The target is a histidine-containing phosphotransfer protein from the grass family, Poaceae.

Target sequence: MDAANQLTALLNNMFATGLLDEQFQQLQMLQDPSAPDFVSEVVTLFCQDGERIIGELAKLLEKPTVDFDRVDAFVHQLKGSSASVGAQKVKNTCVQFREVCQLKSRDGCLKTLDLVRTEFYDLRGKFQTMLQLEKHIQGFK

Starting nanobody, numbered sequentially along the chain: QLQLVESGGGLVQAGGSMRLSCAASRNTEDLYVGWHRQAPGKQRELVAKIQGGSTGYADSVKGRFTISRDNTKNTVYLQMNSLKVEDTAVYYCAAFDKGGIRMYWGQGTQVTVSS

This is the structural model for those sequences.
Amino acid sequence: MDAANQLTALLNNMFATGLLDEQFQQLQMLQDPSAPDFVSEVVTLFCQDGERIIGELAKLLEKPTVDFDRVDAFVHQLKGSSASVGAQKVKNTCVQFREVCQLKSRDGCLKTLDLVRTEFYDLRGKFQTMLQLEKHIQGFK
Amino acid sequence: QLQLVESGGGLVQAGGSMRLSCAASRNTEDLYVGWHRQAPGKQRELVAKIQGGSTGYADSVKGRFTISRDNTKNTVYLQMNSLKVEDTAVYYCAAFDKGGIRMYWGQGTQVTVSS
């Protein structure tokens, strides 16, 4: 019961602050007894892929000559996966990132990378807490 | 990249039947595929889903709707029987590719059930 209340409060906060949108609810609806780990698997894959993309973006933006086409490709990938799991805040910052990338602004891309990194790791921490709470609830059944 | 195109919607009398089709641009065996609907003034809701050999249904449609898949045509169907006025909605086909972390939506097809 305490874990169930904590999970509800965590999710309400994530929706209220715009970290998640309704697409995350669509993702949750796909989980049932035939696919009991669906959300945890998707969230884990998303976090692994996002960490990799953020690392690649940092490498590209450190180079003396920035390959903005490659930067844009990685940001587009992160935007797509964020939209698909309902990570609204990360997705919206990716939209901003693509805009400064189109302007070929190295400083704009570095600023936006720092913001998306901050938002992504905030989301990752909350996702880890969500999964721990869900596991605790299932463990008492 | 996956494209989804719904067809089969239209007007039907209460108690009637209708089959919706969702044509995919590639095989959907590895995907979580579902039918969603959105009635006027309501939130979009999942009504049926299929993954592998497993199916699931919303309580409001159990026993009346059947989801199925024809892998030779890359098509997922929603057979809707004993239709009610409250089944009136835009019906959307959706697919989730877990490996690619991608949700795909069709553009929707209108179903109108008249009394």

All structures and effects described here come from computation, and none has been measured in an experiment.

The first variant combines K49L in the nanobody's CDR2 with R102Y in CDR3 and is expected to be a far weaker binder than the starting design. Binder Lys49 forms a salt bridge with target Asp32 and hydrogen bonds to the backbone of target Met29 and Leu30, neither of which a leucine side chain can do. Binder Arg102 rests against target Gly80. The variant cannot be placed reliably on the target, and the two effects cannot be separated. The starting design remains the current lead.

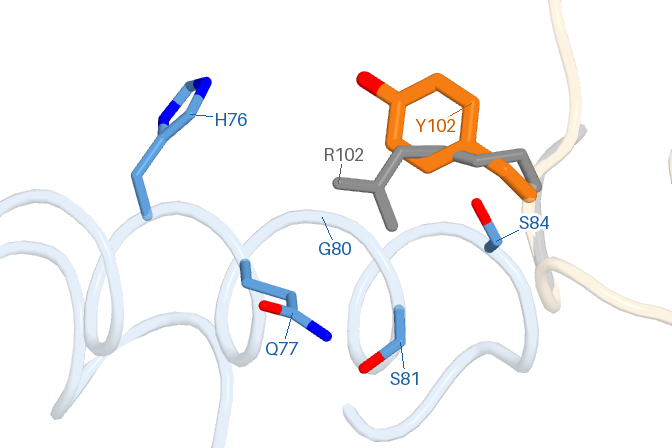
R102Y near target Gln77, Gly80 and Ser84, with the old side chain in gray, the new one in orange and target residues in blue. Dashes in these pictures mark polar contacts in a single prediction; the discussion ignores those that don't recur across predictions.

Two CDR3 substitutions, F96L and I101A, bring a large predicted loss. In the current lead, Phe96 lies against a hydrophobic patch formed by target Leu27, Leu30, Phe38 and Val42, while Ile101 covers target Leu45, Phe46 and Ser81. Both replacements are nonpolar but smaller, so they probably leave these helical surfaces poorly covered. No dependable model of the complex emerges to confirm this.

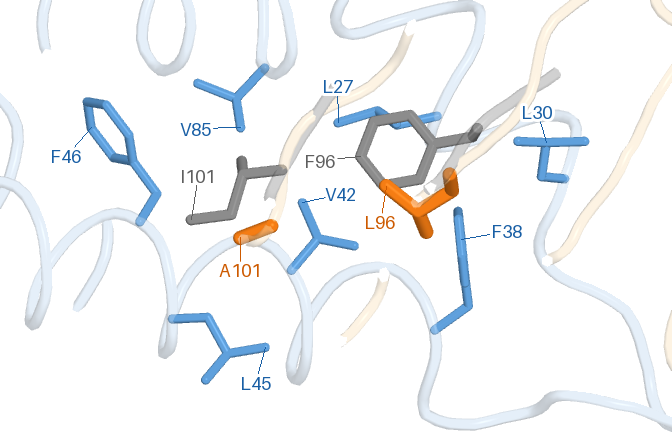
F96L and I101A among target Leu27, Leu30, Phe38, Val42, Leu45 and Phe46.

On its own, S54T in CDR2 leaves predicted binding essentially unchanged. The serine hydrogen bonds to target Ser34, whereas threonine, with its extra methyl group, makes a packing contact with the same residue. The two interactions appear to be of similar worth, and the substitution is not kept.

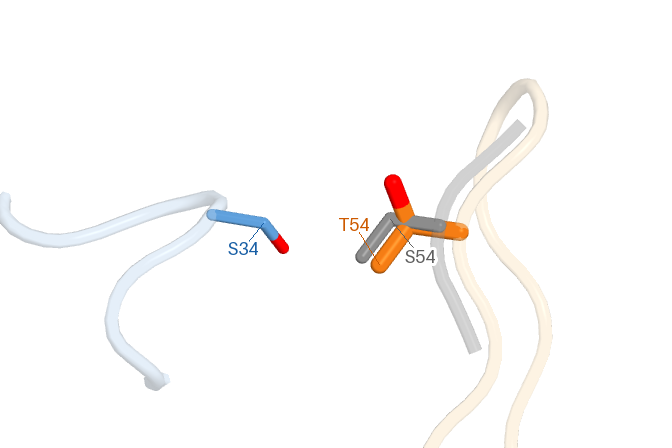
S54T beside target Ser34.

Pairing K49Y with S54T is predicted to impair binding. Binder Tyr49 still touches target Asp32 and hydrogen bonds to it, but the salt bridge and the bonds to the target backbone are gone, and Thr54 has no steady partner. Elsewhere, binder Ile101 gains a backbone hydrogen bond to target Ser84, while the losses include the bond from binder His36 to target Gln26. Since S54T alone is neutral, K49Y is the likelier cause: an uncharged phenol seems a poor replacement for an ammonium group beside a carboxylate.

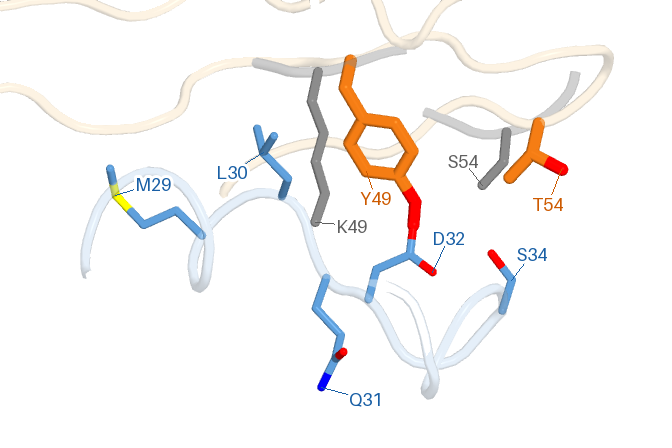
K49Y and S54T with target Met29, Leu30, Asp32 and Ser34.

With K49H and R102Y together, the nanobody is expected to be a much weaker binder, and its position on the target becomes uncertain. Histidine is shorter than lysine and mostly uncharged at neutral pH, so it is unlikely to maintain the salt bridge to target Asp32. The tyrosine at binder position 102, also present in the first variant, may share the responsibility.

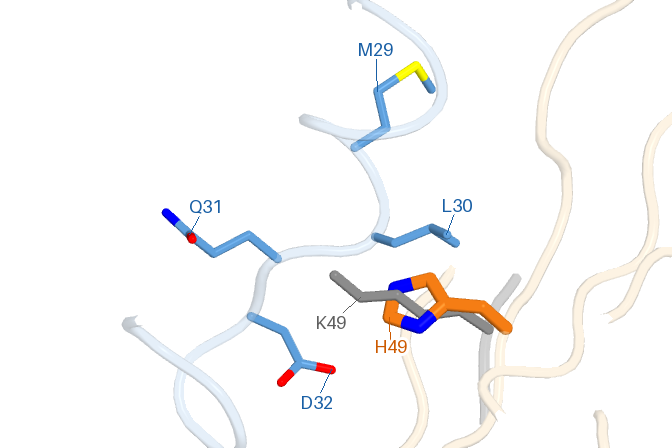
K49H next to target Met29, Leu30, Gln31 and Asp32.

The CDR3 substitution M103F is predicted to improve binding. Methionine contacts only target Ser84, through packing and a backbone hydrogen bond. Phenylalanine preserves both and also reaches target Gln23, Gln26, Leu27 and Leu30, while binder Ile101 gains a backbone hydrogen bond to the same serine. The broad, rigid ring apparently covers a helix face that the slender methionine leaves unused. This variant becomes the current lead.

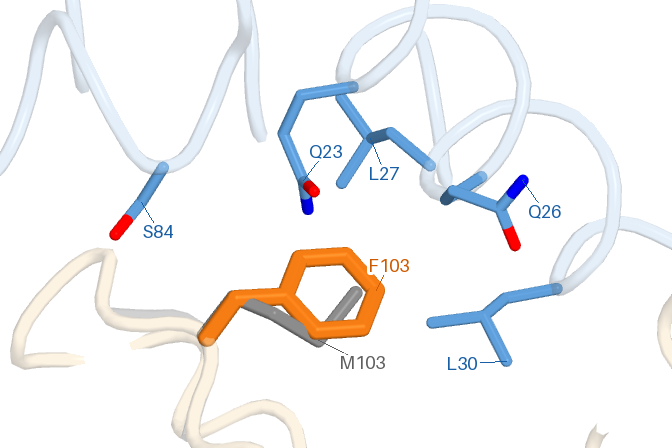
M103F with target Gln23, Gln26, Leu27, Leu30 and Ser84.

Adding K98H and I101L, both in CDR3, is predicted to diminish binding sharply. Binder Lys98 lays its chain along target Phe38 and Val42 and forms a salt bridge with Glu41, whereas histidine retains only the Phe38 contact. Binder Leu101 touches the same residues as isoleucine but lacks the backbone bond to target Ser84, and binder Phe96 parts from target Leu30. Both the lost charge pair and the altered branching at position 101 could unsettle the loop.

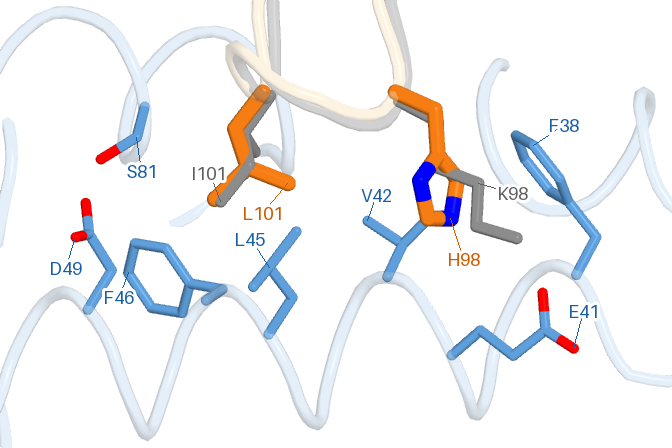
K98H and I101L near target Phe38, Glu41, Val42, Leu45, Phe46 and Ser81.

Y32I in CDR1 and R102L in CDR3 together give a predicted gain. Binder Ile32 keeps the tyrosine's contacts with target Leu30 and Phe38 but gives up Ala35. Binder Leu102 sits on target Gly80 as arginine does. In the framework, Arg44 now meets target Gln26 and Leu46 meets target Leu30, although binder Ile101 loses its backbone bond to target Ser84. Compact aliphatic side chains may let the nanobody settle more favorably, but neither substitution can be credited alone. Both pass into the current lead.

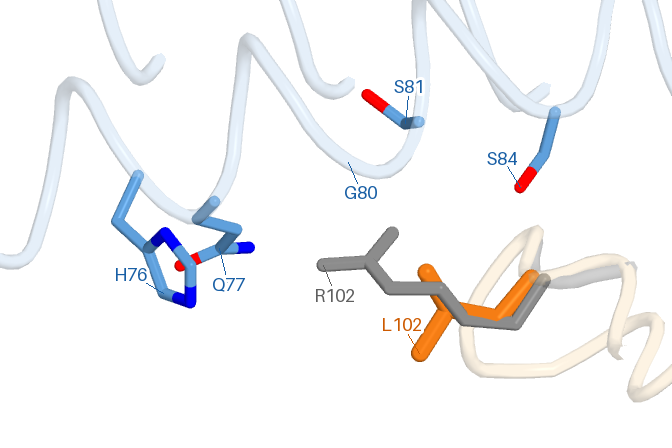
R102L near target His76, Gln77, Gly80, Ser81 and Ser84.

G56S in CDR2 makes no appreciable difference to predicted binding. Glycine has no lasting contact with the target, and serine adds a hydrogen bond to target Asp32. Such a bond may be worth little because it replaces bonds that both groups would otherwise make with water. The current lead keeps its glycine.

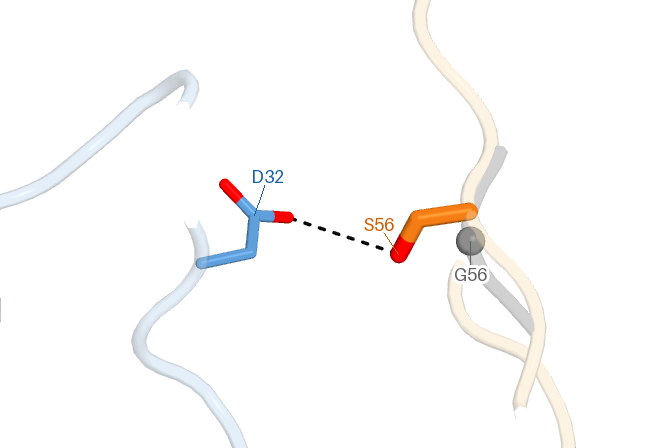
G56S beside target Asp32.

A variant carrying I32W and F96V is expected to be a far weaker binder. In the current lead, Ile32 and Phe96 both press against target Leu30 and Phe38, and the phenylalanine extends to Leu27 and Val42 on the same surface. Valine probably cannot span this patch, and a bulky tryptophan on another loop need not fill the gap. The modelling yields no trustworthy arrangement against which to check either idea.

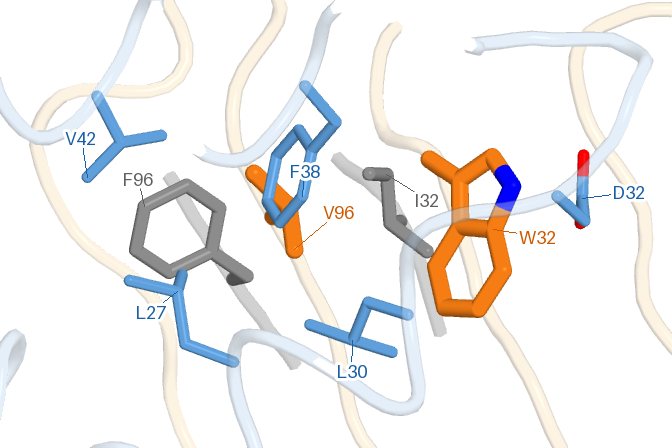
I32W and F96V with target Leu27, Leu30, Asp32, Phe38 and Val42.

When Q51K in CDR2 accompanies K98I in CDR3, predicted binding holds level. Neither residue at binder position 51 engages the target steadily. Binder Lys98, which in the current lead pairs with target Glu41 and touches Leu45, gives way to an isoleucine that contacts target Phe38. The salt bridge therefore seems dispensable here, perhaps because nonpolar contact compensates, and its loss alone is unlikely to explain the result for K98H with I101L. Neither substitution is retained.

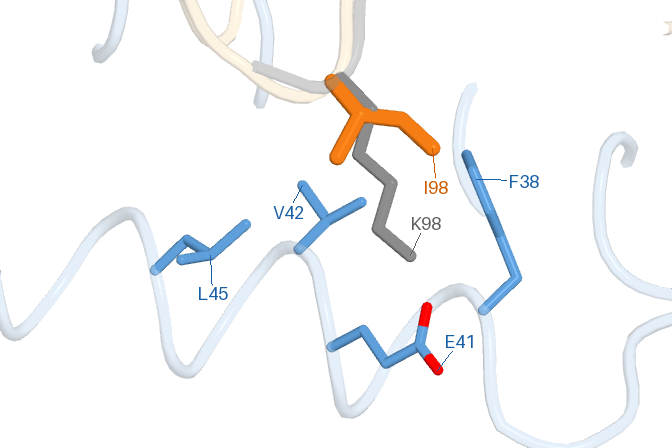
K98I among target Phe38, Glu41, Val42 and Leu45.

The adjacent substitutions L102K and F103L are predicted to impair binding severely. Binder Lys102 only grazes target Gly80 and Ser84. Binder Leu103 holds on to Ser84 but loses the ring's contacts with target Gln23, Gln26, Leu27 and Leu30. The hydrogen bond from framework Trp105 to target Gln23 also disappears, though binder Lys98 gains contact with target Phe38. Leucine thus resembles the original methionine in leaving the helix uncovered, which plausibly accounts for part of the loss.

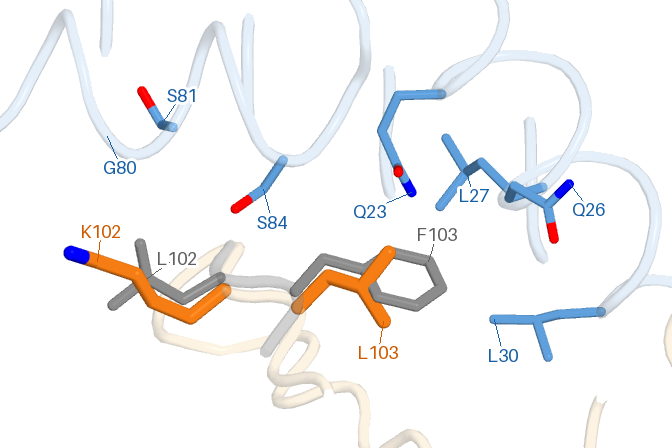
L102K and F103L with target Gln23, Gln26, Leu27, Leu30, Gly80 and Ser84.

F96W alone produces a large predicted loss. Tryptophan still meets target Leu27, Phe38 and Val42, but exchanges Leu30 for Ser84. Binder Phe103 loses its contacts with target Leu27 and Leu30, while binder Ile101 picks up target Asp49. The larger indole appears to disturb the way the rings at positions 96 and 103 share one patch, so that neither now covers target Leu30.

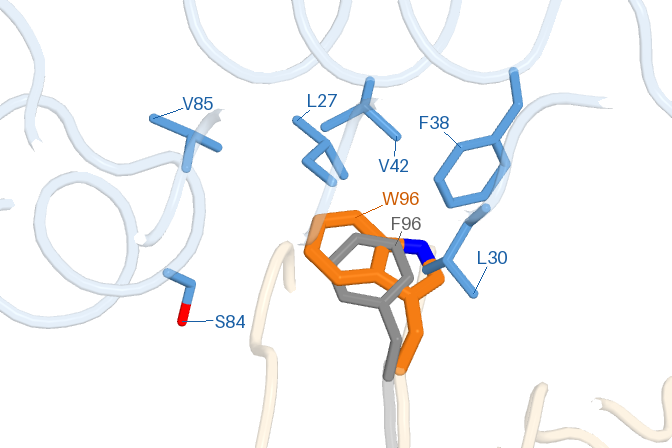
F96W surrounded by target Leu27, Leu30, Phe38, Val42, Ser84 and Val85.

Introducing I101Y with F103S is predicted to diminish binding greatly. No reliable bound structure results, so any explanation rests on the current lead's contacts. Serine is too small and polar to replace the ring lying across target Gln23, Gln26, Leu27 and Leu30. Tyrosine may be too large for the space that isoleucine occupies beside target Leu45, Phe46 and Ser81.

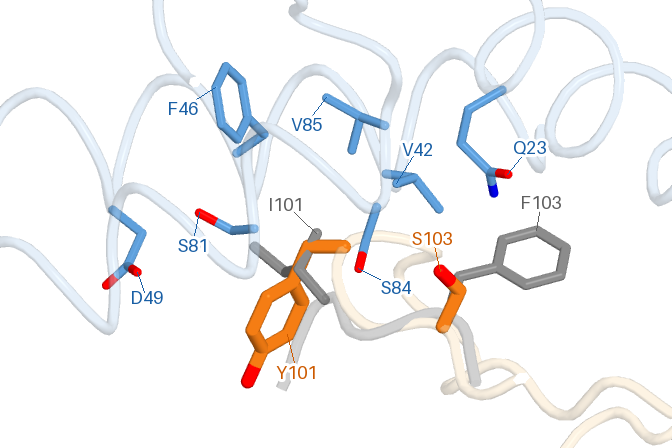
I101Y and F103S, laid onto the current lead's pose, near target Gln23, Val42, Phe46, Ser81 and Ser84.

The combination of F96L and I101Y is expected to make a much weaker binder. It removes the ring from the patch around target Leu27 and Phe38 and adds one where isoleucine meets target Leu45 and Phe46. The binding geometry is left unresolved, but the result suggests that extra bulk at one site does not make up for less at the other.

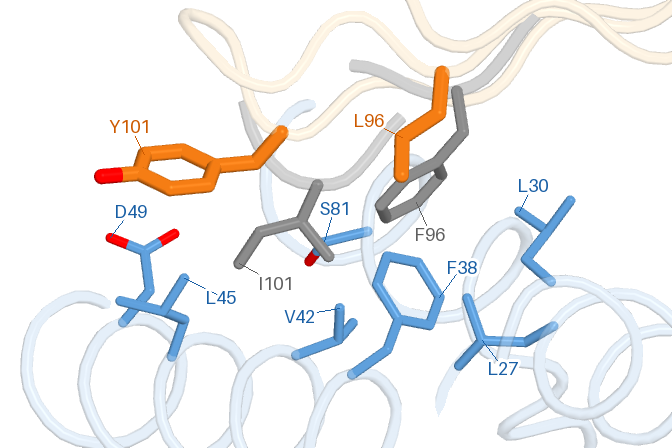
F96L and I101Y, superimposed on the current lead's pose, with target Leu27, Leu30, Phe38, Val42, Leu45 and Asp49.

K49Y and F103Y together lead to a large predicted loss, with no convincing placement on the target. The first removes the lysine that bonds to target Asp32 and the Leu30 backbone, a change already associated with weaker predicted binding. The second adds a hydroxyl to a ring near target Leu27 and Leu30, where it might be buried without a partner. Its separate cost is unknown.

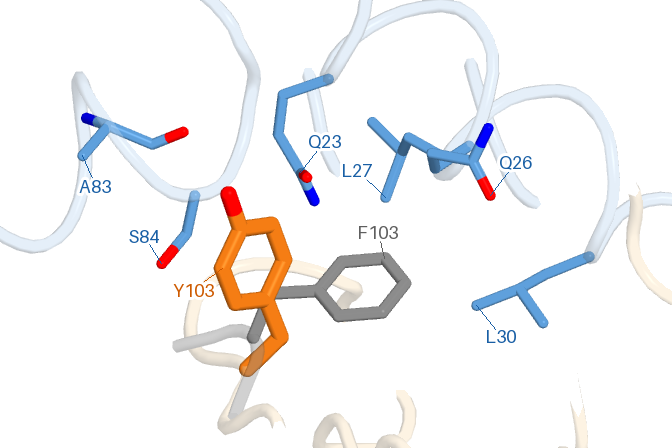
F103Y, laid onto the current lead's pose, beside target Gln23, Gln26, Leu27, Leu30, Ala83 and Ser84.

G56S in CDR2, joined by G100K in CDR3, is predicted to boost binding. Binder Ser56 only brushes target Asp32, position 100 has no steady target contact as either glycine or lysine, and binder Leu46 loses touch with target Leu30. These contacts do not explain the gain. Because G56S alone is neutral, the benefit presumably comes from G100K or from the pairing, and both are carried forward.

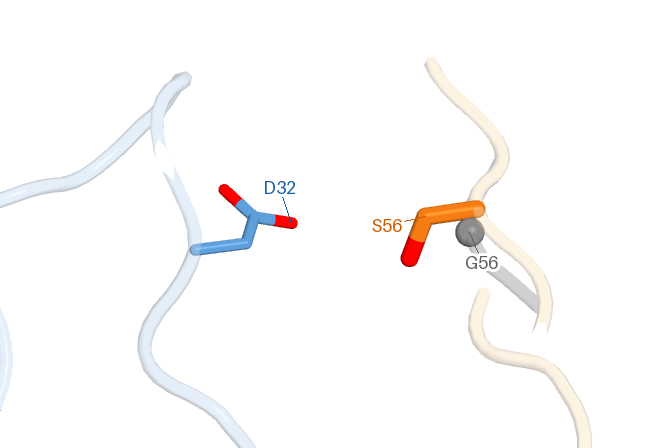
G56S shown with target Asp32.

This variant is the best overall. It carries Y32I, G56S, G100K, R102L and M103F, has a confidently modelled interface, and is expected to be a far stronger binder than the starting design.

Its sequence is: QLQLVESGGGLVQAGGSMRLSCAASRNTEDLIVGWHRQAPGKQRELVAKIQGGSTSYADSVKGRFTISRDNTKNTVYLQMNSLKVEDTAVYYCAAFDKGKILFYWGQGTQVTVSS

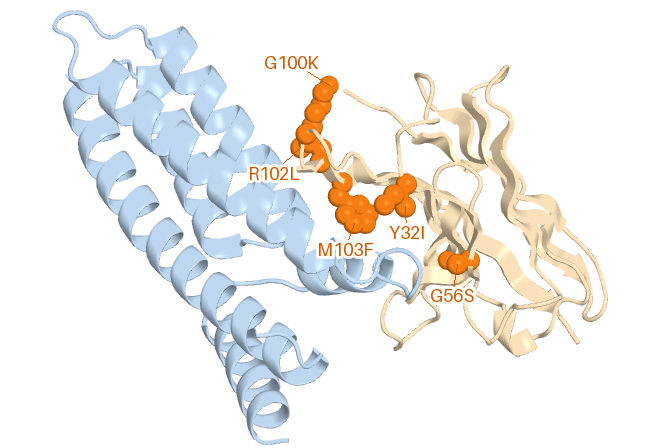
The whole final complex, with the target in pale blue, the binder in pale orange and the side chains that differ from the start as orange spheres.

Against this target, the predictions favor a closely fitted, hydrophobic CDR3. Phenylalanine at binder position 96 covers target Leu27, Leu30, Phe38 and Val42. Another at 103 shares the two leucines, extends to target Gln23 and Gln26, and makes a backbone hydrogen bond to Ser84. Isoleucine at 101 suits the surface around target Leu45 and Phe46, and the aliphatic side chains at binder positions 32 and 102 are favored as a pair.

Around this core, the predictions favor lysine at binder position 49, facing target Asp32 and the nearby backbone. Framework His36, Gln43, Arg44 and Trp105 add hydrogen bonds to target Gln23, Gln25 and Gln26, although their importance is untested. Binder positions 51, 54, 56 and 98 tolerate some change, and Lys100 with Ser56 is favored for reasons that remain unclear.

The clearest thing to avoid is tryptophan at binder position 96, followed by loss of the lysine at 49. Smaller residues at 96, replacements for Ile101 or Phe103, and tyrosine or lysine at 102 all accompany large predicted losses, though only in paired substitutions. Overall, the predictions reward side chains that match the shape of the target's nonpolar helical surface more than added bulk or an extra peripheral hydrogen bond.